User: The target is alpha-ribazole phosphatase from Alphaproteobacteria.

Target sequence: MGVILLRHTRPDVAEGTCYGRTDYPPAESFSEEAAEVLAALPPVHRVLSSPLLRCTRLADHIGAARGLPVETDPRLIEIDFGAWEGTPWAEVPRDGLDHWAAHFYESRPHGGESVGMFYARVVPFLEEMHGAGTVLAVTHAGLMRAALHHAGREGAWQMKFPYGSFIELP

Starting minibinder: SLAEGSARLMGFILDDIDDEEFLREAYEILAEGQRRRGRFRPGMRLDELLDAADAEDAARLLRAWDRWRERNR

In silico complex, binder last:
Amino acid sequence: MGVILLRHTRPDVAEGTCYGRTDYPPAESFSEEAAEVLAALPPVHRVLSSPLLRCTRLADHIGAARGLPVETDPRLIEIDFGAWEGTPWAEVPRDGLDHWAAHFYESRPHGGESVGMFYARVVPFLEEMHGAGTVLAVTHAGLMRAALHHAGREGAWQMKFPYGSFIELP
Amino acid sequence: SLAEGSARLMGFILDDIDDEEFLREAYEILAEGQRRRGRFRPGMRLDELLDAADAEDAARLLRAWDRWRERNR
């Protein structure tokens, strides 16, 4: 068994807002969501987390319930959307969105991370986890997409992951 | 390609939206796009429609999302 990637619970930010590295805390629904995650989560031997609050709060909750220490790893942080962060997606400049769509891997119209830059930091993490036993990594949807893409899944970048959902990688 | 990029982009945008009414509207916008192209099949899932979406579909979704957000302030 390899790594389990778990998406954080709902953040305290208006729906449809662009965010990546901006450190929004969990929403008021955290306790209910965390309980559901715990009930569904398989046994794990180690807990890693993105250092962002929406991830560490969930990781700490799981670690306390399972008697496991939590370690943070900055490679688990979501893609940095730069100047777009905090802006409703509907208000992001259309030229920037069109440019990103046309040059998905290399462009940085927001000034943050290109998808290529993001992927380059995620792959070493995934390769370190290969064969490491059952490791839980509390992270973000973008990283889960990158991981499935690395594993050869068609359509990985289009996949949607509900808050508190997880995927298991070999 | 631009079509592949648009689908990938929409995956990120819809990532932070879980409102059932809006997701139904998103489905209908994407389904209409596929009907205009003669490619809609009954029972297509939202992820399949996103994979098939083009830049015009993305633009329509962003406008619909803005209207929905204003109604739900």

All structures and binding outcomes here are computed, not measured.

Binder Asp15 forms a salt bridge with target Arg145, while binder Ala59 has no steady contact. Is binding lost with p.Asp15Ser + p.Ala59Leu?

Expert: No, it's predicted to be preserved. Ser15 hydrogen-bonds to target Arg145, perhaps compensating for the salt bridge, and Leu59 makes no lasting contact. Neither change is kept.

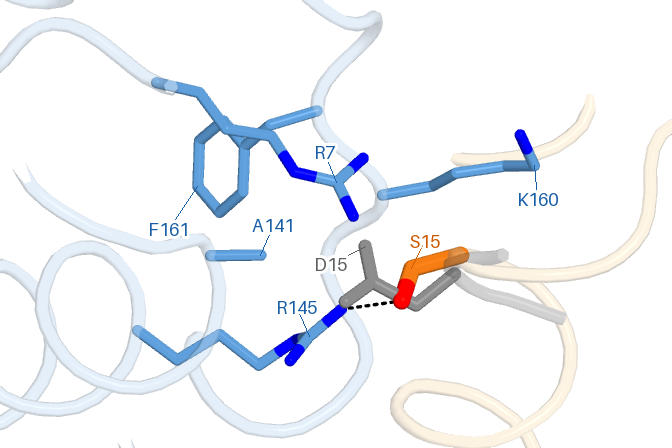
p.Asp15Ser near target Arg145, with the old side chain gray, the new one orange and target residues blue. Each close-up shows one of several predicted models, with close polar atoms joined by dashes; only those that persist from model to model count as bonds in the text.

User: Binder Leu9, in helix 1, rests against target Leu97 and Trp100. Would p.Leu9Val strengthen the grip?

Expert: Yes, it strengthens predicted binding and is kept. Val9 touches target Trp100 and Ala101, and binder Asp15 gains a hydrogen bond to the target's Phe161 backbone. The shorter side chain may let the helix settle differently.

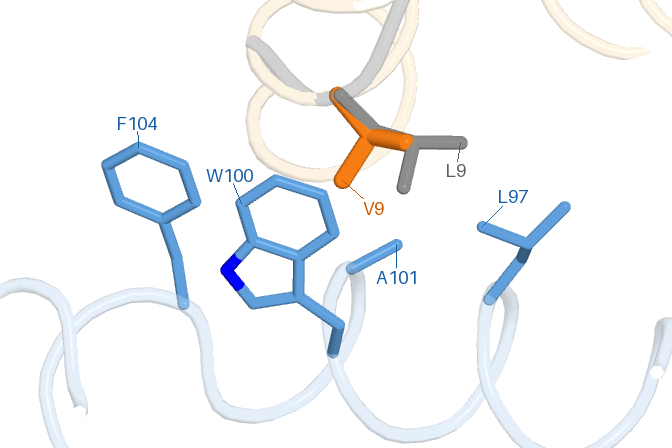
p.Leu9Val beside target Leu97, Trp100 and Ala101.

User: Binder Ala31 has no steady contact, and Asp51 touches target Gly155. What would you anticipate from p.Ala31Ser + p.Asp51Ala?

Expert: Essentially no change in predicted binding, so both are dropped. Ser31 stays off the target, and Ala51 only grazes target Gly155 and Gln158. Binder Asp15 and Asp16 lose some contacts, at no apparent net cost.

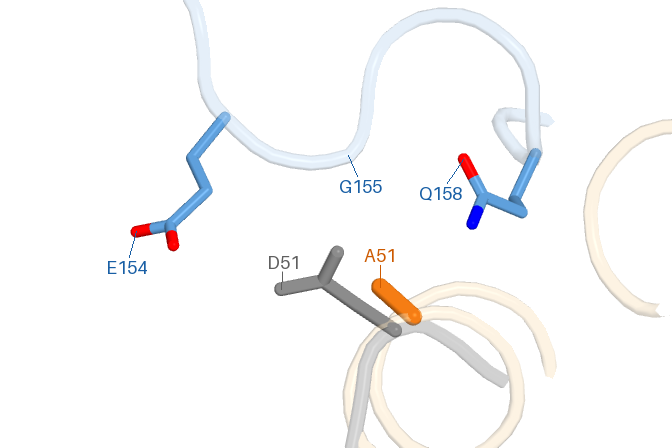
p.Asp51Ala near target Gly155 and Gln158.

User: Binder Asp15 now pairs with target Arg145, touches Lys160 and bonds to the Phe161 backbone. Would ordering p.Asp15Gln give me a better binder?

Expert: Yes, a better one by prediction, and it becomes the best design so far. Gln15 hydrogen-bonds to target Arg145 and the Phe161 backbone while fitting against Arg7, Ala141, Arg145 and Lys160. Its extra reach probably matters more than the lost charge.

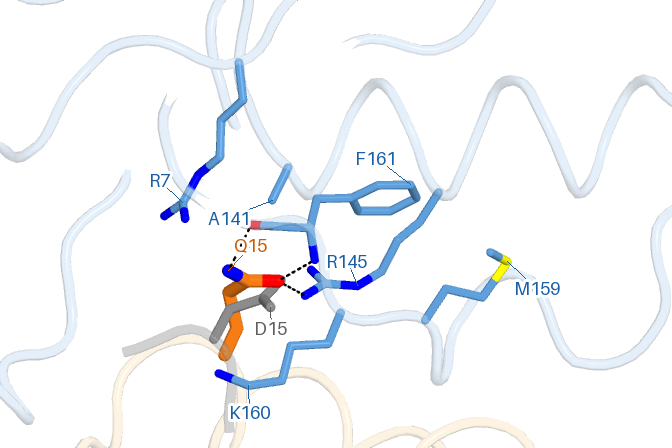
p.Asp15Gln among target Arg7, Ala141, Arg145, Lys160 and Phe161.

User: Binder Phe12 nestles among target Phe81, Trp100, Phe104, Arg145 and Trp157. Is binding worse or better with p.Phe12Ser?

Expert: Worse, as modelled, so Phe12 stays. Ser12 only touches target Trp100 and hydrogen-bonds to Arg145, probably leaving the aromatic pocket largely empty.

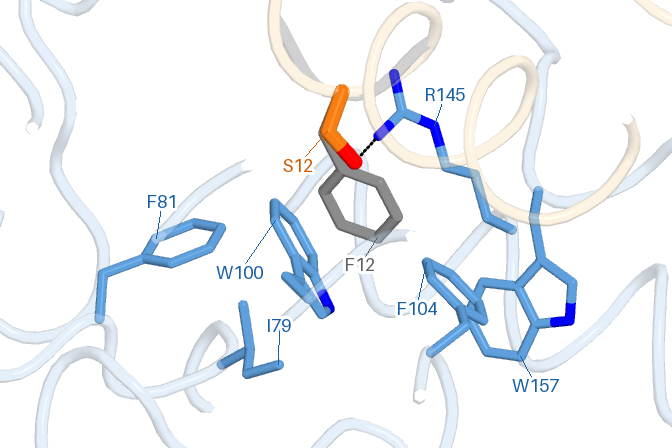
p.Phe12Ser among target Phe81, Trp100, Phe104 and Trp157.

User: Binder Ala7 grazes target Gln158. Binder Asp51 bonds to the target's Gly155 backbone, near the likewise negative Glu154. Is binding lost with p.Ala7Ser + p.Asp51Ala?

Expert: No, a gain is predicted, and both carry forward. Ser7 hydrogen-bonds to target Gln158, Ala51 lies against that same residue, and binder Asp47 gains a bond to the target's Lys160 backbone. New bonds and reduced repulsion could both help, but neither change is tested alone.

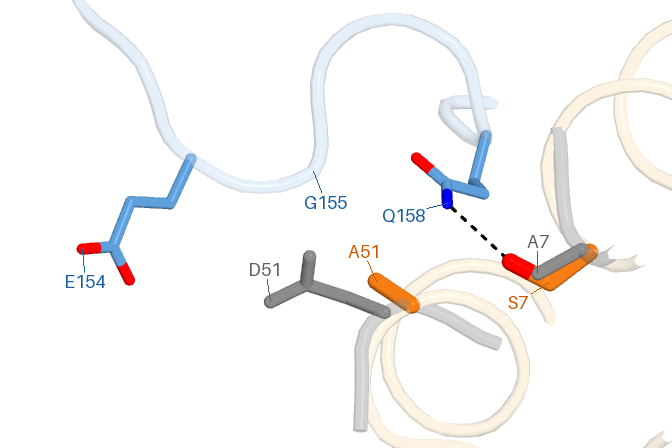
p.Ala7Ser + p.Asp51Ala around target Glu154, Gly155 and Gln158.

User: Binder Gln15 bonds to target Arg145 and Phe161, and binder Ala51 touches target Gln158. Would p.Gln15Asp + p.Ala51Ser strengthen the grip?

Expert: No, it greatly weakens the predicted grip, and neither is kept. Asp15 forms salt bridges with target Arg145 and Lys160 but lacks glutamine's packing and backbone bond. Ser51 still touches target Gln158. This trial cannot divide the loss between them.

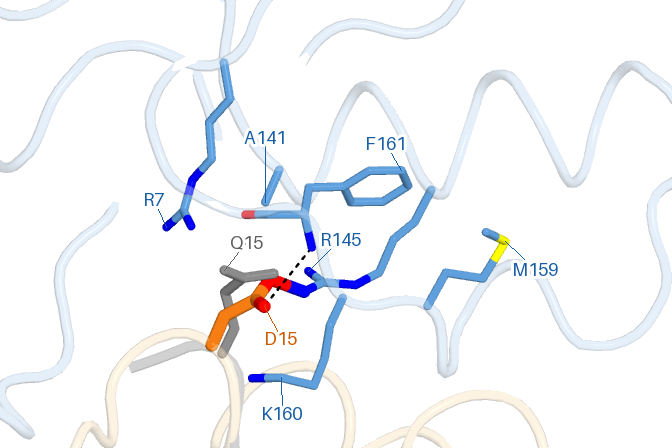
p.Gln15Asp near target Arg145, Lys160 and Phe161.

User: Binder Leu2 lies against target Ala101 and Ala102. What outcome would you anticipate from p.Leu2Phe?

Expert: Essentially no change in computed binding, so Leu2 stays. Phe2 keeps those contacts and adds target Asp98, suggesting that leucine already covers the useful surface.

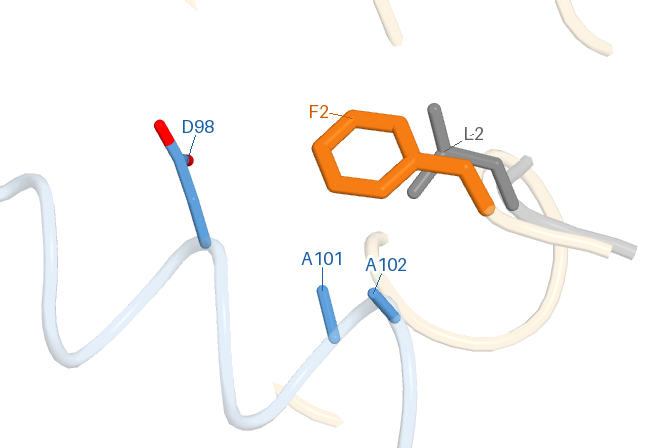
p.Leu2Phe beside target Asp98, Ala101 and Ala102.

User: Binder Gln15 still bonds to target Arg145 and Phe161. Would ordering p.Gln15Asp alone give me a better binder?

Expert: No, a worse binder is expected, so Gln15 stays. Salt bridges to target Arg145 and Lys160 apparently cannot replace glutamine's fit and backbone bond. The decline is smaller than with the pair, suggesting that p.Ala51Ser adds harm there.

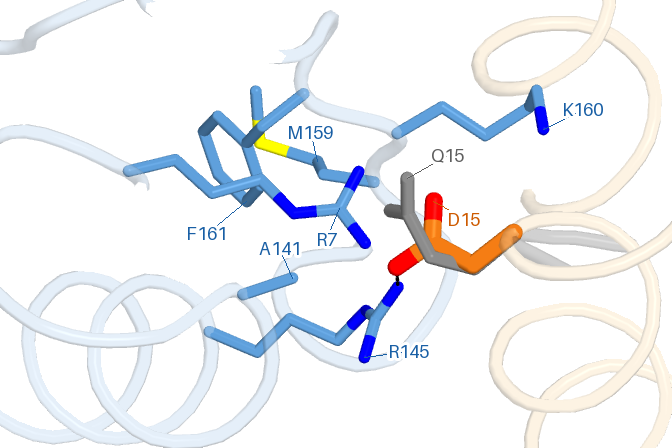
p.Gln15Asp among target Arg7, Ala141, Arg145, Lys160 and Phe161.

User: Binder Ala51, in helix 3, sits against target Gln158. Is binding worse or better with p.Ala51Asn?

Expert: Worse, by prediction, so Ala51 remains. Asn51 touches target Gly155 instead, and binder Asp47 loses its bond to the target's Lys160 backbone. The larger side chain may shift this helix, though the earlier tie between aspartate and alanine suggests that context matters.

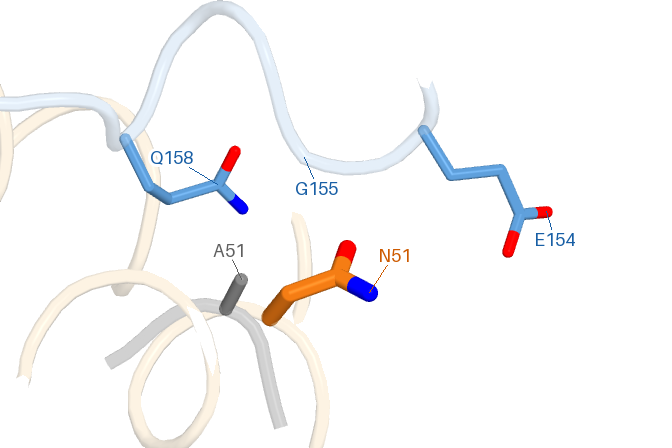
p.Ala51Asn near target Gly155 and Gln158.

User: Binder Arg69, in helix 4, bonds to the backbone of target Ala90 and Val92. Is binding lost with p.Arg69Ile?

Expert: No, it's preserved in the model. Ile69 touches target Ala90 without those hydrogen bonds, so they probably add little. With no gain, Arg69 stays.

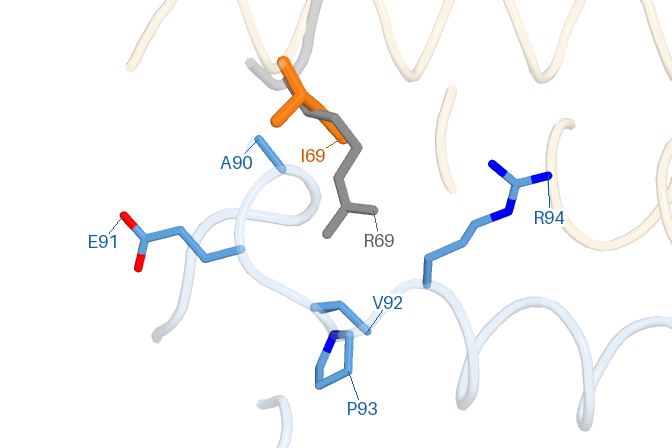
p.Arg69Ile near target Ala90 and Val92.

User: Binder Leu2 still touches target Ala101 and Ala102. Would p.Leu2Tyr strengthen the grip?

Expert: No, predicted binding stays roughly where it is, and Leu2 is retained. Tyr2 keeps both contacts and hydrogen-bonds to target Asp98. As with phenylalanine, reaching that residue seems to bring little benefit.

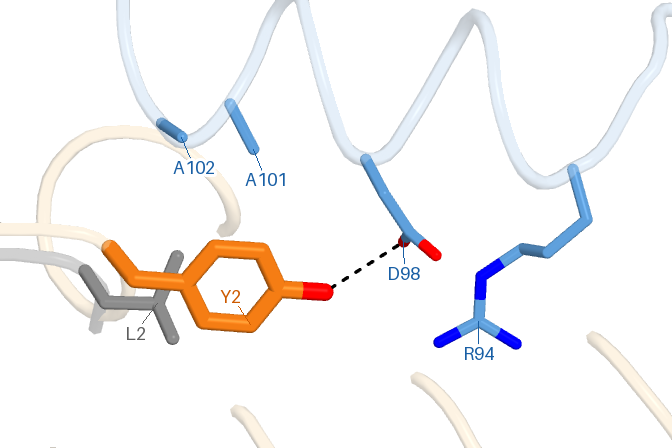
p.Leu2Tyr beside target Asp98, Ala101 and Ala102.

User: Binder Asp18, in a loop, touches target Glu15, another acid. What would you anticipate from p.Asp18Asn?

Expert: Essentially no change in modelled binding, so it isn't adopted. Asn18 hydrogen-bonds to target Glu15, but relieving the repulsion apparently isn't enough to matter.

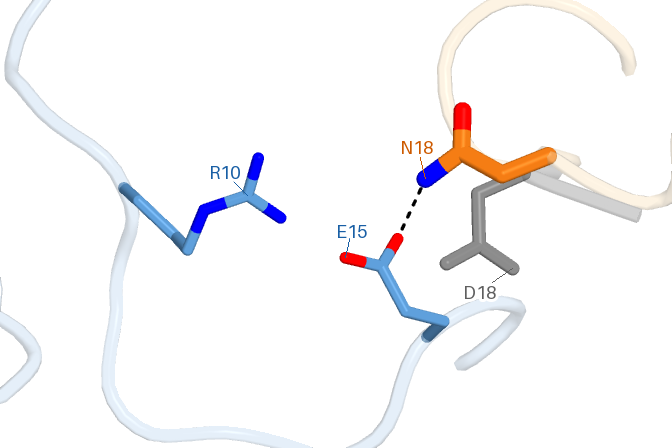
p.Asp18Asn near target Arg10 and Glu15.

User: Binder Glu4 brushes target Gln158. Binder Asp47 touches target Met159 and Lys160, bonding to the latter's backbone. Would ordering p.Glu4Asp + p.Asp47Asn give me a better binder?

Expert: No, the prediction is a worse binder, and both are dropped. Asp4 still brushes target Gln158, while Asn47 retains only target Met159. The lost backbone bond is a plausible cause, though the changes aren't separated.

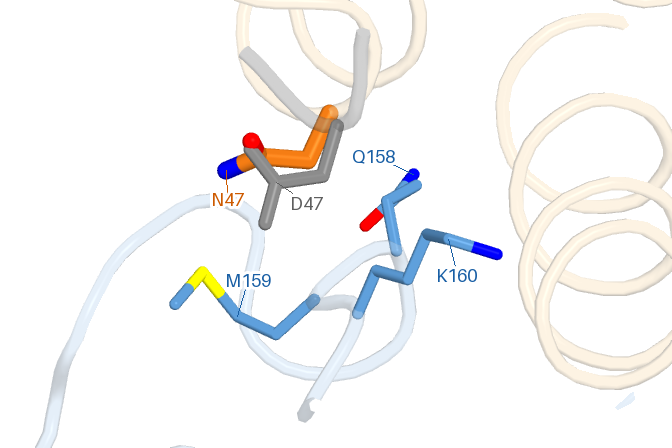
p.Asp47Asn beside target Met159 and Lys160.

User: Binder Asp18 sits against target Glu15, and binder Trp65 against target Trp89 and Ala90. Is binding worse or better with p.Asp18Glu + p.Trp65Phe?

Expert: Better, as predicted, and both are kept. Glu18 forms a salt bridge with target Arg10, and its backbone bonds to target Glu15. Phe65 meets target Leu97, while binder Trp68 picks up target Trp89. The longer acid, the rearranged aromatic packing or both may be responsible.

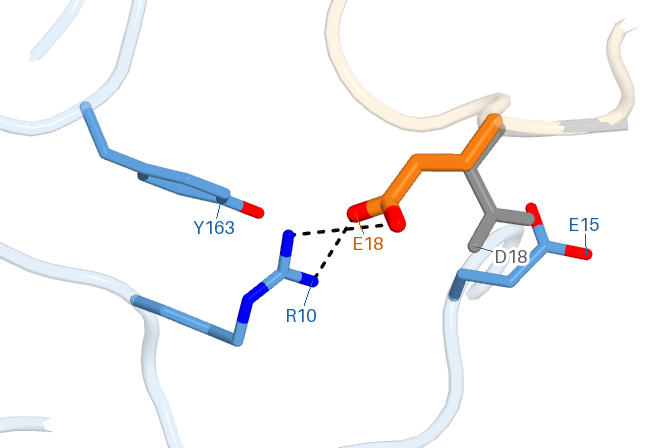
p.Asp18Glu near target Arg10 and Glu15.

User: Binder Gly11 only skims target Arg145, Trp157 and Gln158, and binder Asn72 grazes target Ala90. Is binding lost with p.Gly11Tyr + p.Asn72Tyr?

Expert: Yes, predicted binding declines sharply, and neither is kept. The binder cannot be placed reliably, so no contacts explain the result. Tyrosine may not fit where glycine lies close to the target, but p.Asn72Tyr could also contribute.

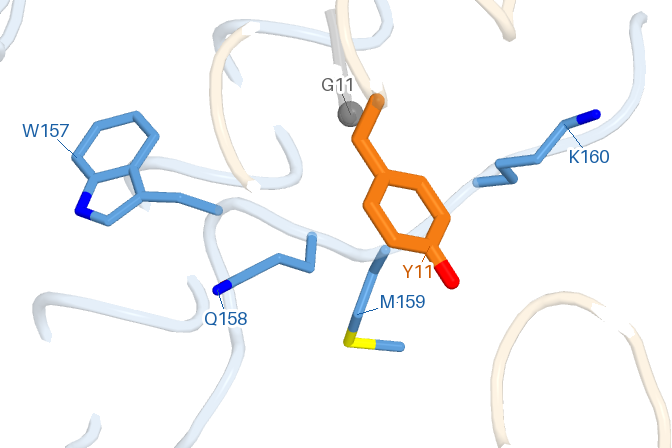
p.Gly11Tyr with target Trp157 and Gln158.

User: Which design comes out best, and what does this target want?

Expert: The best carries p.Ala7Ser + p.Leu9Val + p.Asp15Gln + p.Asp18Glu + p.Asp51Ala + p.Trp65Phe and is predicted to bind far better than the start.

Final sequence: SLAEGSSRVMGFILQDIEDEEFLREAYEILAEGQRRRGRFRPGMRLDELLAAADAEDAARLLRAFDRWRERNR

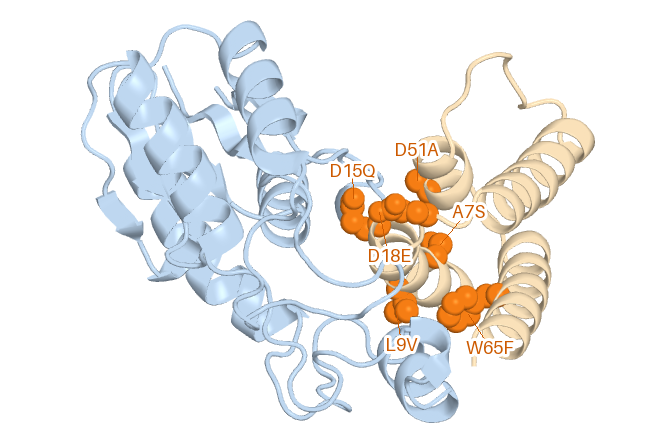
The whole final complex, with the target pale blue, the binder pale orange and side chains that differ from the start as orange spheres.

The predictions favor an interface built on binder helix 1: aromatic Phe12 in the target's aromatic pocket, compact hydrophobic Val9 against target Trp100, and long, neutral Gln15 bonding to target Arg145 and the Phe161 backbone. In binder helix 3, they favor small Ala51 against target Gln158.

Supported only by paired changes are the binder's Ser7 hydroxyl at target Gln158, acidic Glu18 at target Arg10, Asp47 at the target's Lys160 backbone, and the Phe65 ring at target Leu97. Binder positions 2 and 69 tolerate the replacements tried without improving.

In the binder, the predictions argue against serine at 12, aspartate at 15 despite its salt bridges, asparagine and probably serine at 51, p.Glu4Asp + p.Asp47Asn, and tyrosines at 11 and 72 together.